Mutational analysis of a minibinder against a phage gp6-like head-tail connector protein

The target, a phage gp6-like head-tail connector protein, is represented by this sequence: MSIVSLETLKEHLRYDDDDNDMMLQGYLDAADSVVKNYITDEFESEYPKAIHQAILLLCGFWDKHRNAESETPVNGNYLPMPVQSLLFHYRKPTAI

The starting minibinder has 92 residues: SEAEREAYLILKNLAELIAKELLGKIKSERGKKKFFEVRKLVKEGKSPKEIIKAYKEMIKAVFEEDESDYVLFMMSRIGDVMDFLEELLAEQ

In silico complex, binder last:
């Protein structure tokens, strides 16, 4: 069950046809995995709105950069600063 | 309120990330000056609404004076965070 629907993502990125649905679902699946791996908190039924927004922004970042080559810093993490800012407080030190 | 605390934490964390990773790439001197105003308001514990307003002034200055595609793209994404926070605060 994806956190953000394909319909919501299409509205966010302003897609109005079905031609790119498989690619966009791929973004959602990847963003869901990345965000869940980044945070330590778990949610059983409802994710906070900030996590929904982080997924939308992350998908937008990938969509913008599918034809760009130099926007991912080699010495940084994989998450853009605006995405990190939304997720930071859902990371708690867990000693495992 | 919970929304105000969450908004403040996001605004604070974003300012730290900008200082670390984006500030050195911003060429607009007015944009940099506006960013330091954002940092000041965060340090003083001002309301999220005031901090968001300062962010928007920084974004406007950078759009007017900077030409780097990367910087302008990142400023647009920062603006998206500001719009989200305004919506979050309005719902409370």
């Amino acid at each position: 069950m994806s956190i953000v629907s394909l319909e919501t993502l299409k509205e966010h990125l302003r897609y109005d046809d079905d031609d790119n649905d498989m690619m966009l679902q791929g973004y959602l699946d990847a963003a869901d995995s990345v965000v869940k791996n980044y945070i330590t908190d778990e949610f059983e039924s409802e994710y906070p709105k900030a996590i929904h927004q982080a997924i939308l922004l992350l998908c937008g970042f990938w969509d913008k950069h599918r034809n760009a080559e130099s926007e991912t810093p080699v010495n940084g993490n994989y998450l853009p600063m605006p995405v990190q800012s939304l997720l930071f407080h859902y990371r708690k030190p867990t000693a495992i | 309120s919970e929304a105000e605390r969450e908004a403040y934490l996001i605004l604070k964390n974003l300012a730290e990330l900008i200082a670390k990773e984006l500030l050195g790439k911003i060429k607009s001197e007015r944009g940099k000056k506006k960013f330091f105003e954002v940092r000041k308001l965060v340090k003083e514990g001002k309301s999220p609404k005031e901090i968001i307003k300062a962010y928007k002034e920084m974004i406007k200055a950078v759009f007017e004076e900077d030409e780097s595609d990367y910087v302008l793209f990142m400023m647009s994404r920062i603006g998206d965070v500001m719009d989200f926070l305004e919506e979050l605060l309005a719902e409370q």

The site is largely helical. Binder helix 1 lies along target Met81, Ser85, Leu86, Phe88 and His89, while helix 4 covers target Leu57, Phe61 and Pro82, between target Lys49 at one end and target Lys64 at the other. Every structure and every verdict on binding comes from computational prediction rather than measurement.

Each candidate is built on and compared with the incumbent, the best design so far, and its mutations are kept only if it improves on that design. Residues belong to the binder unless marked as the target's.

1. Checked in silico, p.Ile10Gln + p.Asp80Ser looks like a large downgrade. In the incumbent, Ile10 of helix 1 rests against target Ser85, Leu86 and His89, and Asp80 of helix 4 against target Leu57. The candidate cannot be placed reliably on the target. A polar amide may suit the partly hydrophobic surface at position 10 poorly, but either mutation could be responsible.

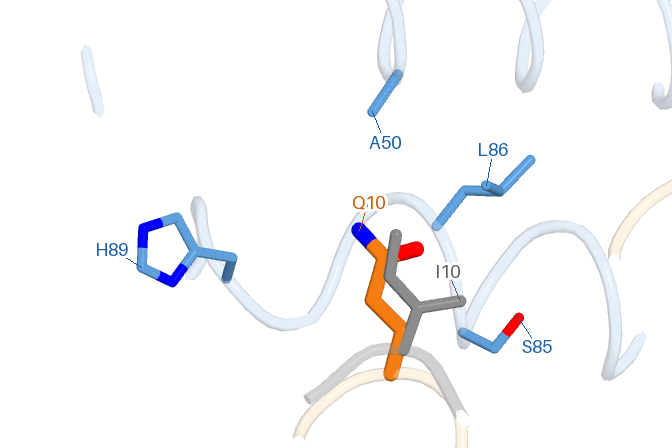
The p.Ile10Gln site, with the old side chain in gray, the new in orange, and target Ala50, Ser85, Leu86 and His89 in blue. Each close-up shows one of several predicted models, with close polar atoms joined by dashes; some don't hold up in repeat predictions, and the text doesn't count them.

2. With p.Glu6Lys + p.Phe73Tyr in place, the binder is predicted to underperform the incumbent. On helix 1, Glu6 hydrogen-bonds to target His89 and Tyr90, whereas Lys6 only grazes the tyrosine. On helix 4, Tyr73 preserves the packing against target Phe61, Lys64 and His65 and adds hydrogen bonds to the backbone of target Gly60 and Phe61. Elsewhere, Ile10 parts from target His89 and Met74 from target Pro82. The losses apparently outweigh the new bonds.

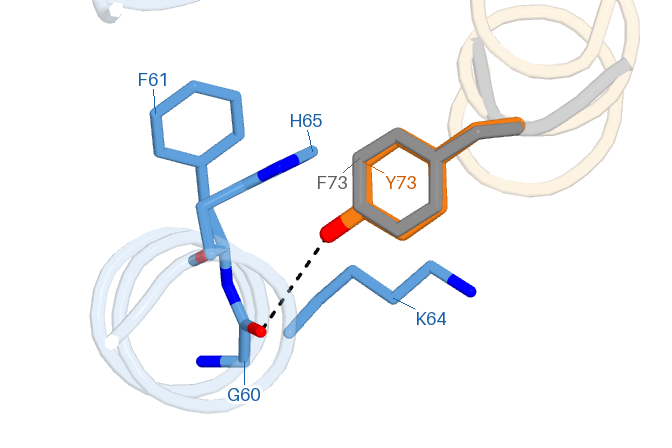
The p.Phe73Tyr site with target Gly60, Phe61, Lys64 and His65.

3. The p.Ile10Arg candidate is a worse predicted binder than the incumbent. Where isoleucine sits against target Ser85, Leu86 and His89, arginine yields no dependable model of the complex. This single mutation suggests that a long, charged side chain fits that surface poorly.

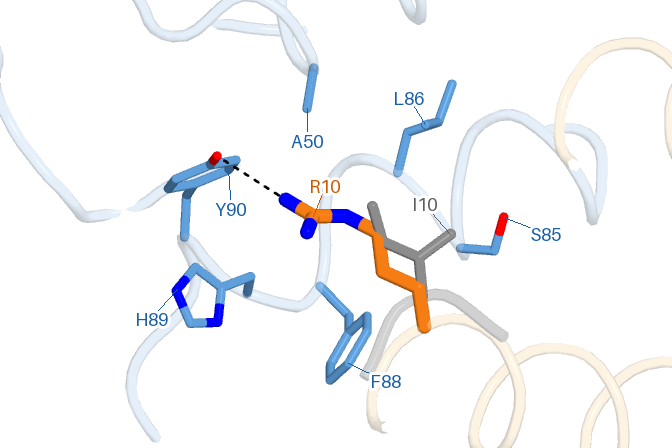
The p.Ile10Arg site with target Ser85, Leu86, His89 and their neighbours.

4. In silico, p.Leu14Glu + p.Tyr70Lys looks neutral. Glu14 on helix 1 keeps leucine's contact with target Ser85 and adds a hydrogen bond to it, while Lys70 on helix 4 retains little of tyrosine's contact with target Glu71. Ile78 gains target Met81, but Asp80 loses target Leu57 and Val81 loses target Pro82. These changes may simply cancel.

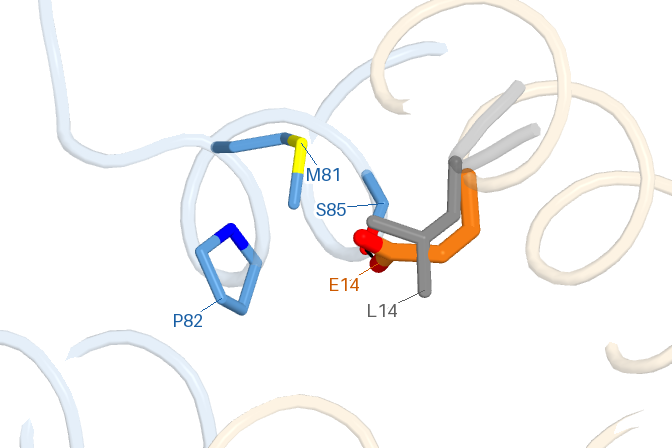
The p.Leu14Glu site with target Met81, Pro82 and Ser85.

5. With p.Glu6Asp + p.Ile78Lys, the binder is predicted to fall far below the incumbent. No convincing bound arrangement emerges. Aspartate may be too short to reproduce the hydrogen bonds to target His89 and Tyr90. Ile78 on helix 4 only skims target Pro82, so a charge there might instead disturb the binder's own packing.

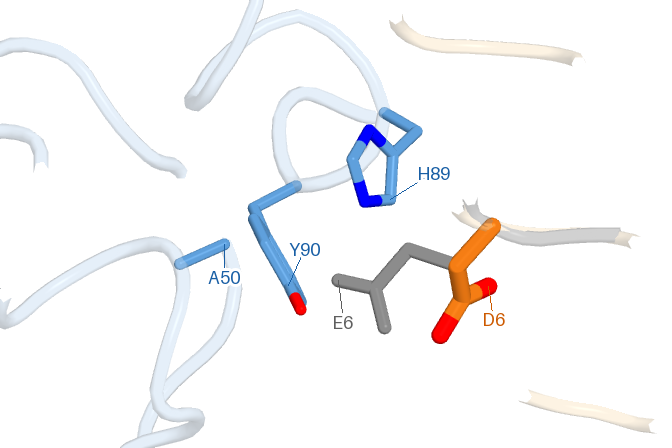
The p.Glu6Asp site, overlaid on the earlier design's pose, with target Ala50, His89 and Tyr90.

6. The p.Glu21Leu + p.Tyr70Gln candidate is expected to bind about as well as the incumbent. Leu21 on helix 1 keeps only a trace of glutamate's contact with target Met81, and Gln70 lets go of target Glu71. Both original contacts therefore seem dispensable.

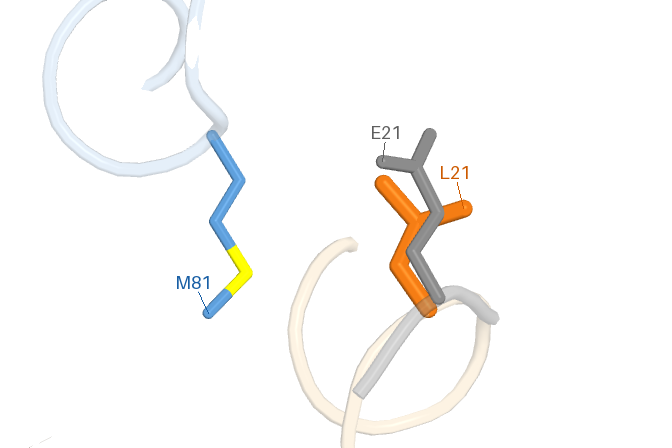
The p.Glu21Leu site with target Met81.

7. Assessed computationally, p.Phe73Met + p.Leu88Ala looks like a downgrade. Met73 still meets target Phe61, Lys64 and His65, while Ala88 on helix 4 gives up a marginal contact with target Lys49. Helix 1 also loosens: Glu6 loses its hydrogen bond to target His89, Ile10 its packing on that histidine, and Leu17 its contact with target Ser85. A flexible chain may replace the ring imperfectly, although the truncation could also matter.

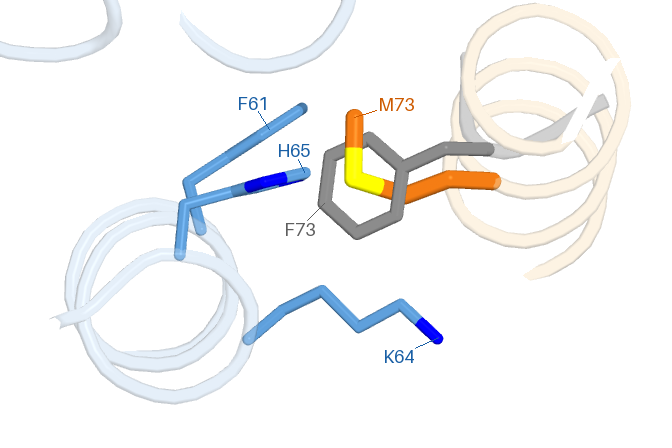
The p.Phe73Met site with target Phe61, Lys64 and His65.

8. Carrying p.Ile10Phe + p.Glu91Trp, the binder is predicted to underperform the incumbent severely. Its position on the target becomes uncertain. Phenylalanine may crowd the space that Ile10 fills beside target Leu86, and tryptophan cannot form the salt bridge that joins Glu91, at the end of helix 4, to target Lys49.

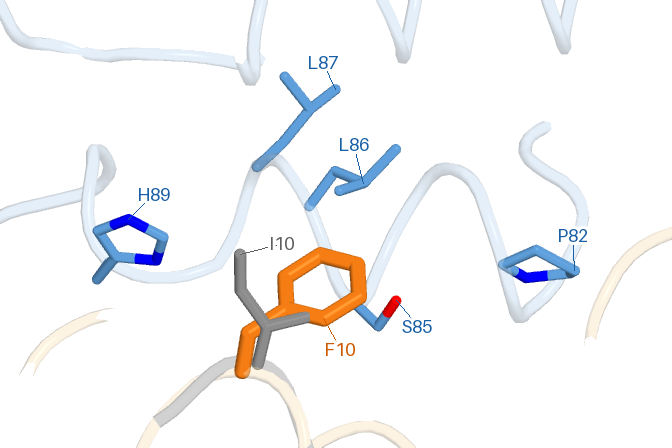
The p.Ile10Phe site, overlaid on the earlier design's pose, with target Pro82, Ser85, Leu86, Leu87 and His89.

9. The p.Tyr70Lys + p.Phe84Gln candidate is a far worse predicted binder than the incumbent. Phe84 on helix 4 ordinarily nestles among target Lys49, Ala50, Gln53 and Leu86, but this candidate has no trustworthy placement. Because Lys70 is tolerated in candidate 4, suspicion falls on the loss of the ring at position 84.

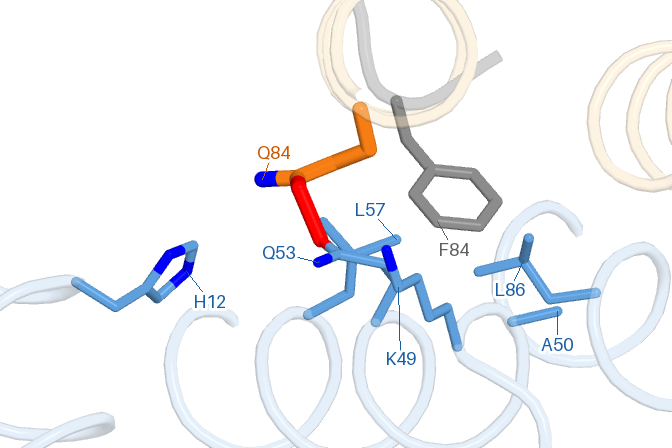
The p.Phe84Gln site with target Lys49, Ala50, Gln53, Leu86 and their neighbours.

10. Checked in silico, p.Glu16Arg + p.Ile59Val looks like an upgrade and becomes the incumbent. Neither original residue engages the target steadily. Arg16 on helix 1 now brushes target Phe88, Val59 on helix 3 stays clear of the interface, and Phe73 loses target His65. These contacts do not explain the gain.

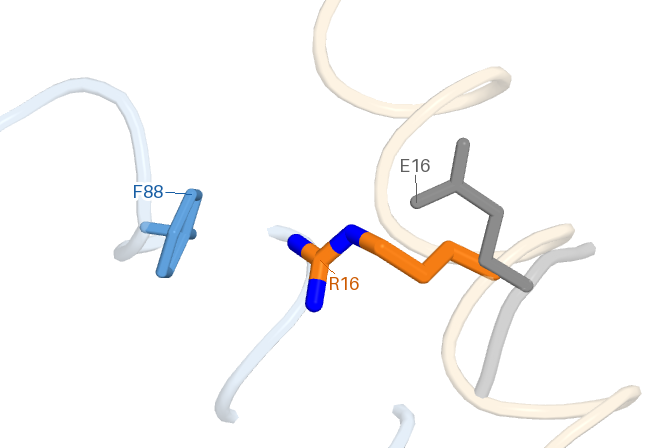
The p.Glu16Arg site with target Phe88.

11. With p.Ile10Leu in place, the binder is predicted to trail the incumbent. Leucine retains target Ser85 and Leu86 but misses target His89. Asn13 and Leu17 also withdraw from target Ser85, the asparagine giving up a hydrogen bond to its backbone. Since size and hydrophobicity are conserved, the branching of isoleucine appears to matter.

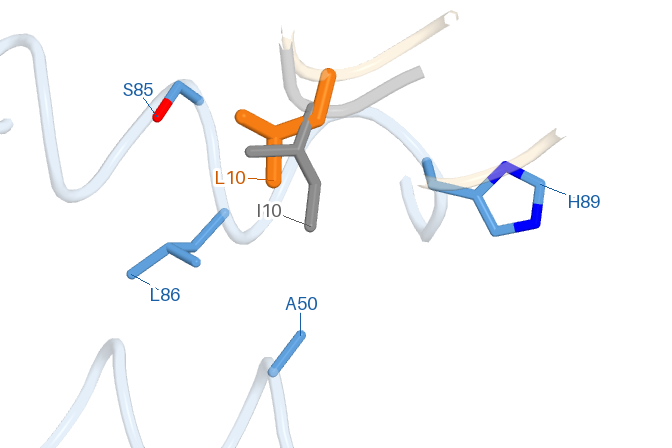
The p.Ile10Leu site with target Ala50, Ser85, Leu86 and His89.

12. The p.Arg77Gln candidate is a better predicted binder than the incumbent and replaces it. Arg77 on helix 4 lies against target Phe61 and Pro82. Glutamine keeps the proline contact and trades the other for target Leu57, hydrogen-bonding to its backbone. Asp69 gains a salt bridge with target Lys64 and Phe73 recovers target His65, although Asn13 loses its hydrogen bond and packing with target Ser85, and Ile18 leaves target Met81. The shorter, neutral amide plausibly seats helix 4 better.

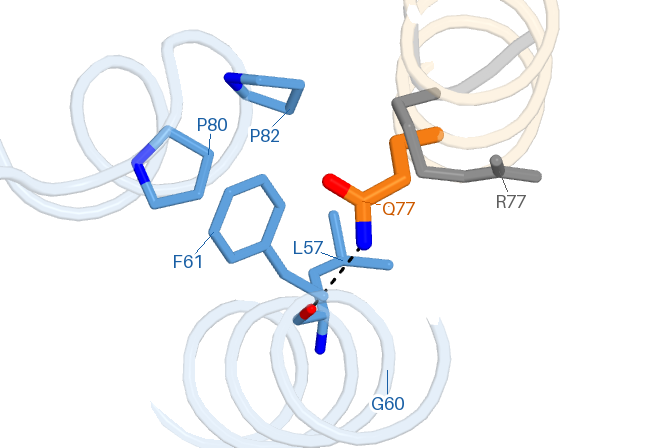
The p.Arg77Gln site with target Leu57, Gly60, Phe61, Pro80 and Pro82.

13. Modelled alone, p.Phe84Gln looks like a large downgrade. Glutamine holds on to target Qln53's side of the patch only, abandoning target Lys49, Ala50 and Leu86. This isolates the mutation suspected in candidate 9 and suggests that the ring serves as a hydrophobic anchor.

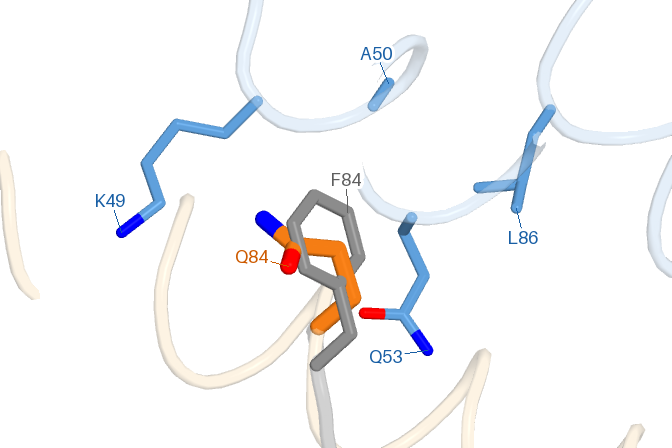
The p.Phe84Gln site with target Lys49, Ala50, Gln53 and Leu86.

14. With p.Glu6Asn + p.Glu91Arg, the binder is expected to underperform the incumbent. Asn6 loses the hydrogen bond to target Tyr90 and scarcely reaches target His89. Arg91 forfeits the salt bridge with target Lys49, whose charge it now shares. Either loss could account for the decline.

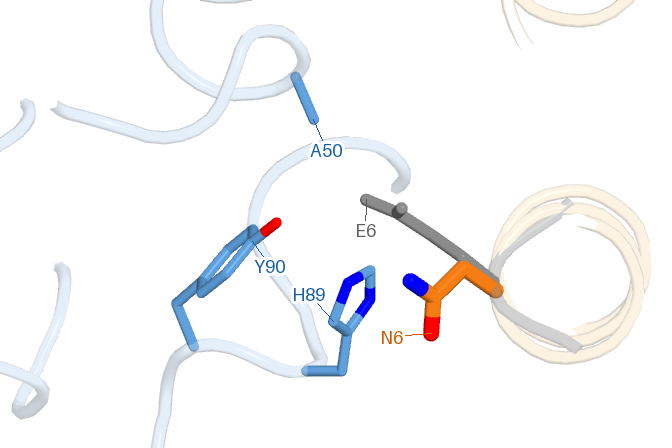
The p.Glu6Asn site with target Ala50, His89 and Tyr90.

15. The p.Glu21Trp candidate is about as good a predicted binder as the incumbent. Tryptophan leans on target Met81 just as glutamate does and finds no further partner, so added hydrophobic bulk seems to offer little here.

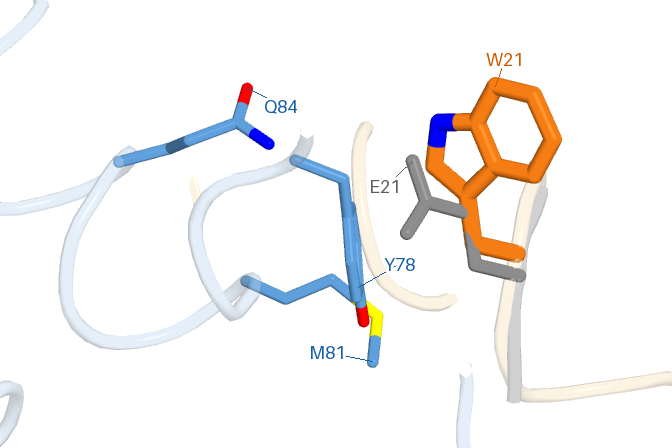
The p.Glu21Trp site with target Tyr78, Met81 and Gln84.

16. In silico, p.Lys12Ser + p.Lys20Gln looks like an upgrade, and both mutations are carried forward. Neither helix 1 position has a lasting target contact before or after. Reduced positive charge might help indirectly, but the contacts offer no explanation.

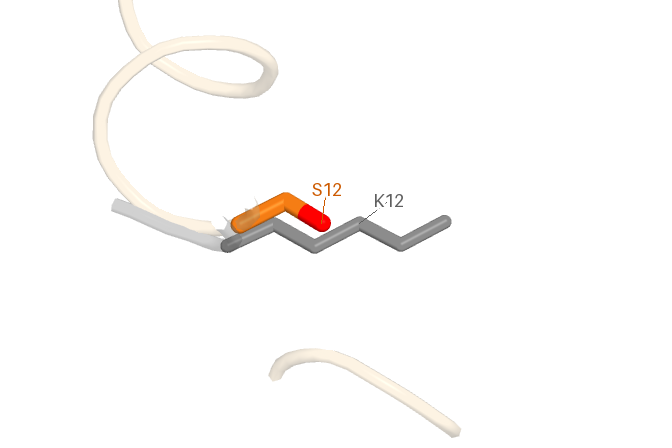
The p.Lys12Ser site, with no target residue near enough to draw.

17. With p.Gln77Val in place, the binder is predicted to fall far short of the incumbent. Valine touches target Leu57 and Pro82, but its side chain cannot hydrogen-bond to the leucine's backbone. Glu21 loses target Met81 and Val81 loses target Pro82, while Asn13 regains its hydrogen bond and packing with target Ser85. Position 77 seems to need reach and polarity, and valine's weak helix propensity may add to the cost.

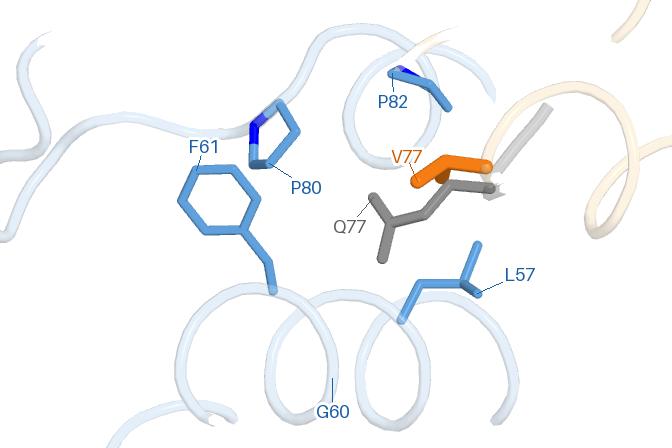
The p.Gln77Val site with target Leu57, Gly60, Phe61, Pro80 and Pro82.

18. The p.Ser68Asp + p.Asp69Glu candidate roughly equals the incumbent in predicted binding. Loop position 68 stays off the target, and Glu69 on helix 4 exchanges the salt bridge with target Lys64 for a glancing contact. That bridge appears to contribute little, unless the added negative charge compensates.

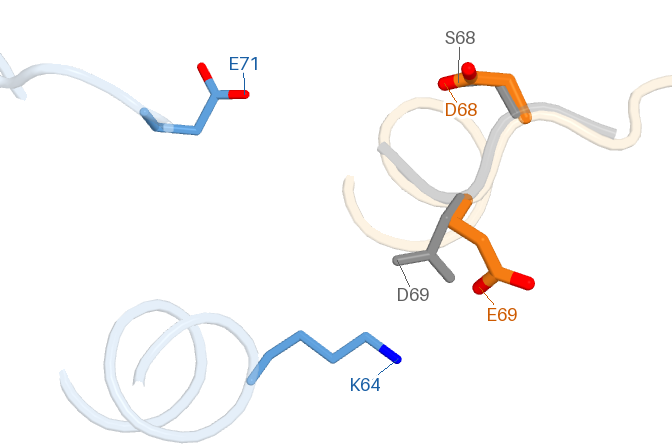
The p.Ser68Asp + p.Asp69Glu sites with target Lys64 and Glu71.

19. Assessed computationally, p.Phe73Leu + p.Asp80Trp looks like a large downgrade. Leu73 retains target Phe61, Lys64 and His65, Trp80 keeps target Leu57 and adds target His12, and Tyr70 gains a hydrogen bond to target Tyr78. The contacts do not account for the decline, which might reflect the missing ring at position 73 or excess bulk at position 80.

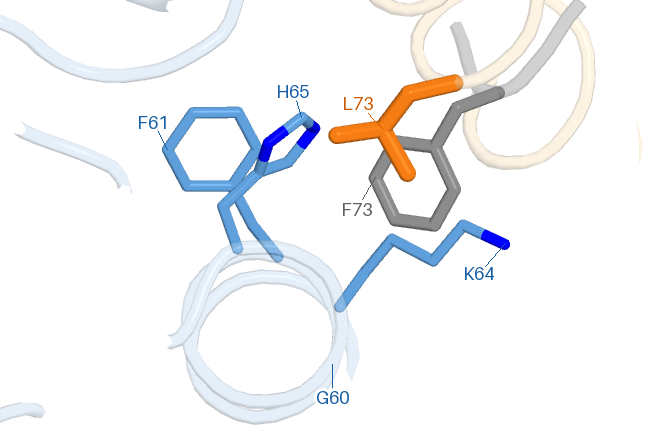
The p.Phe73Leu site with target Gly60, Phe61, Lys64 and His65.

The best design overall is candidate 16, which carries p.Lys12Ser + p.Glu16Arg + p.Lys20Gln + p.Ile59Val + p.Arg77Gln. Its complex is modelled with confidence, and it is predicted to bind far better than the starting design.

Its sequence is: SEAEREAYLILSNLARLIAQELLGKIKSERGKKKFFEVRKLVKEGKSPKEIIKAYKEMVKAVFEEDESDYVLFMMSQIGDVMDFLEELLAEQ

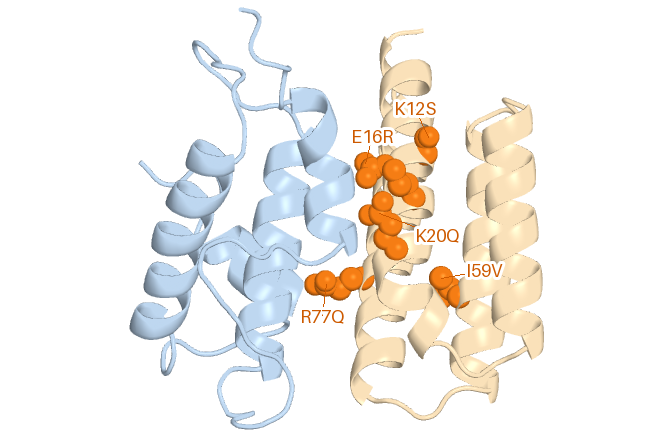
The whole final complex, with the target in pale blue, the binder in pale orange and the side chains that differ from the start as orange spheres.

The predictions most clearly favor three side chains: an aromatic Phe84 against target Ala50 and Leu86, a branched, hydrophobic Ile10 against target Ser85, Leu86 and His89, and a neutral hydrogen-bond donor, Gln77, reaching the backbone of target Leu57. Paired mutations give weaker support for keeping Glu6 beside target His89 and Tyr90, Phe73 against target Phe61, Asp80 beside target Leu57, and Glu91 opposite target Lys49. Arg16 with Val59, and Ser12 with Gln20, are favored as pairs for reasons that remain unclear, while positions 14, 21, 68, 69 and 70 appear tolerant. The predictions disfavor glutamine at 84, valine at 77, and arginine or even leucine at 10, and they give no support for adding bulk merely to touch more of the target.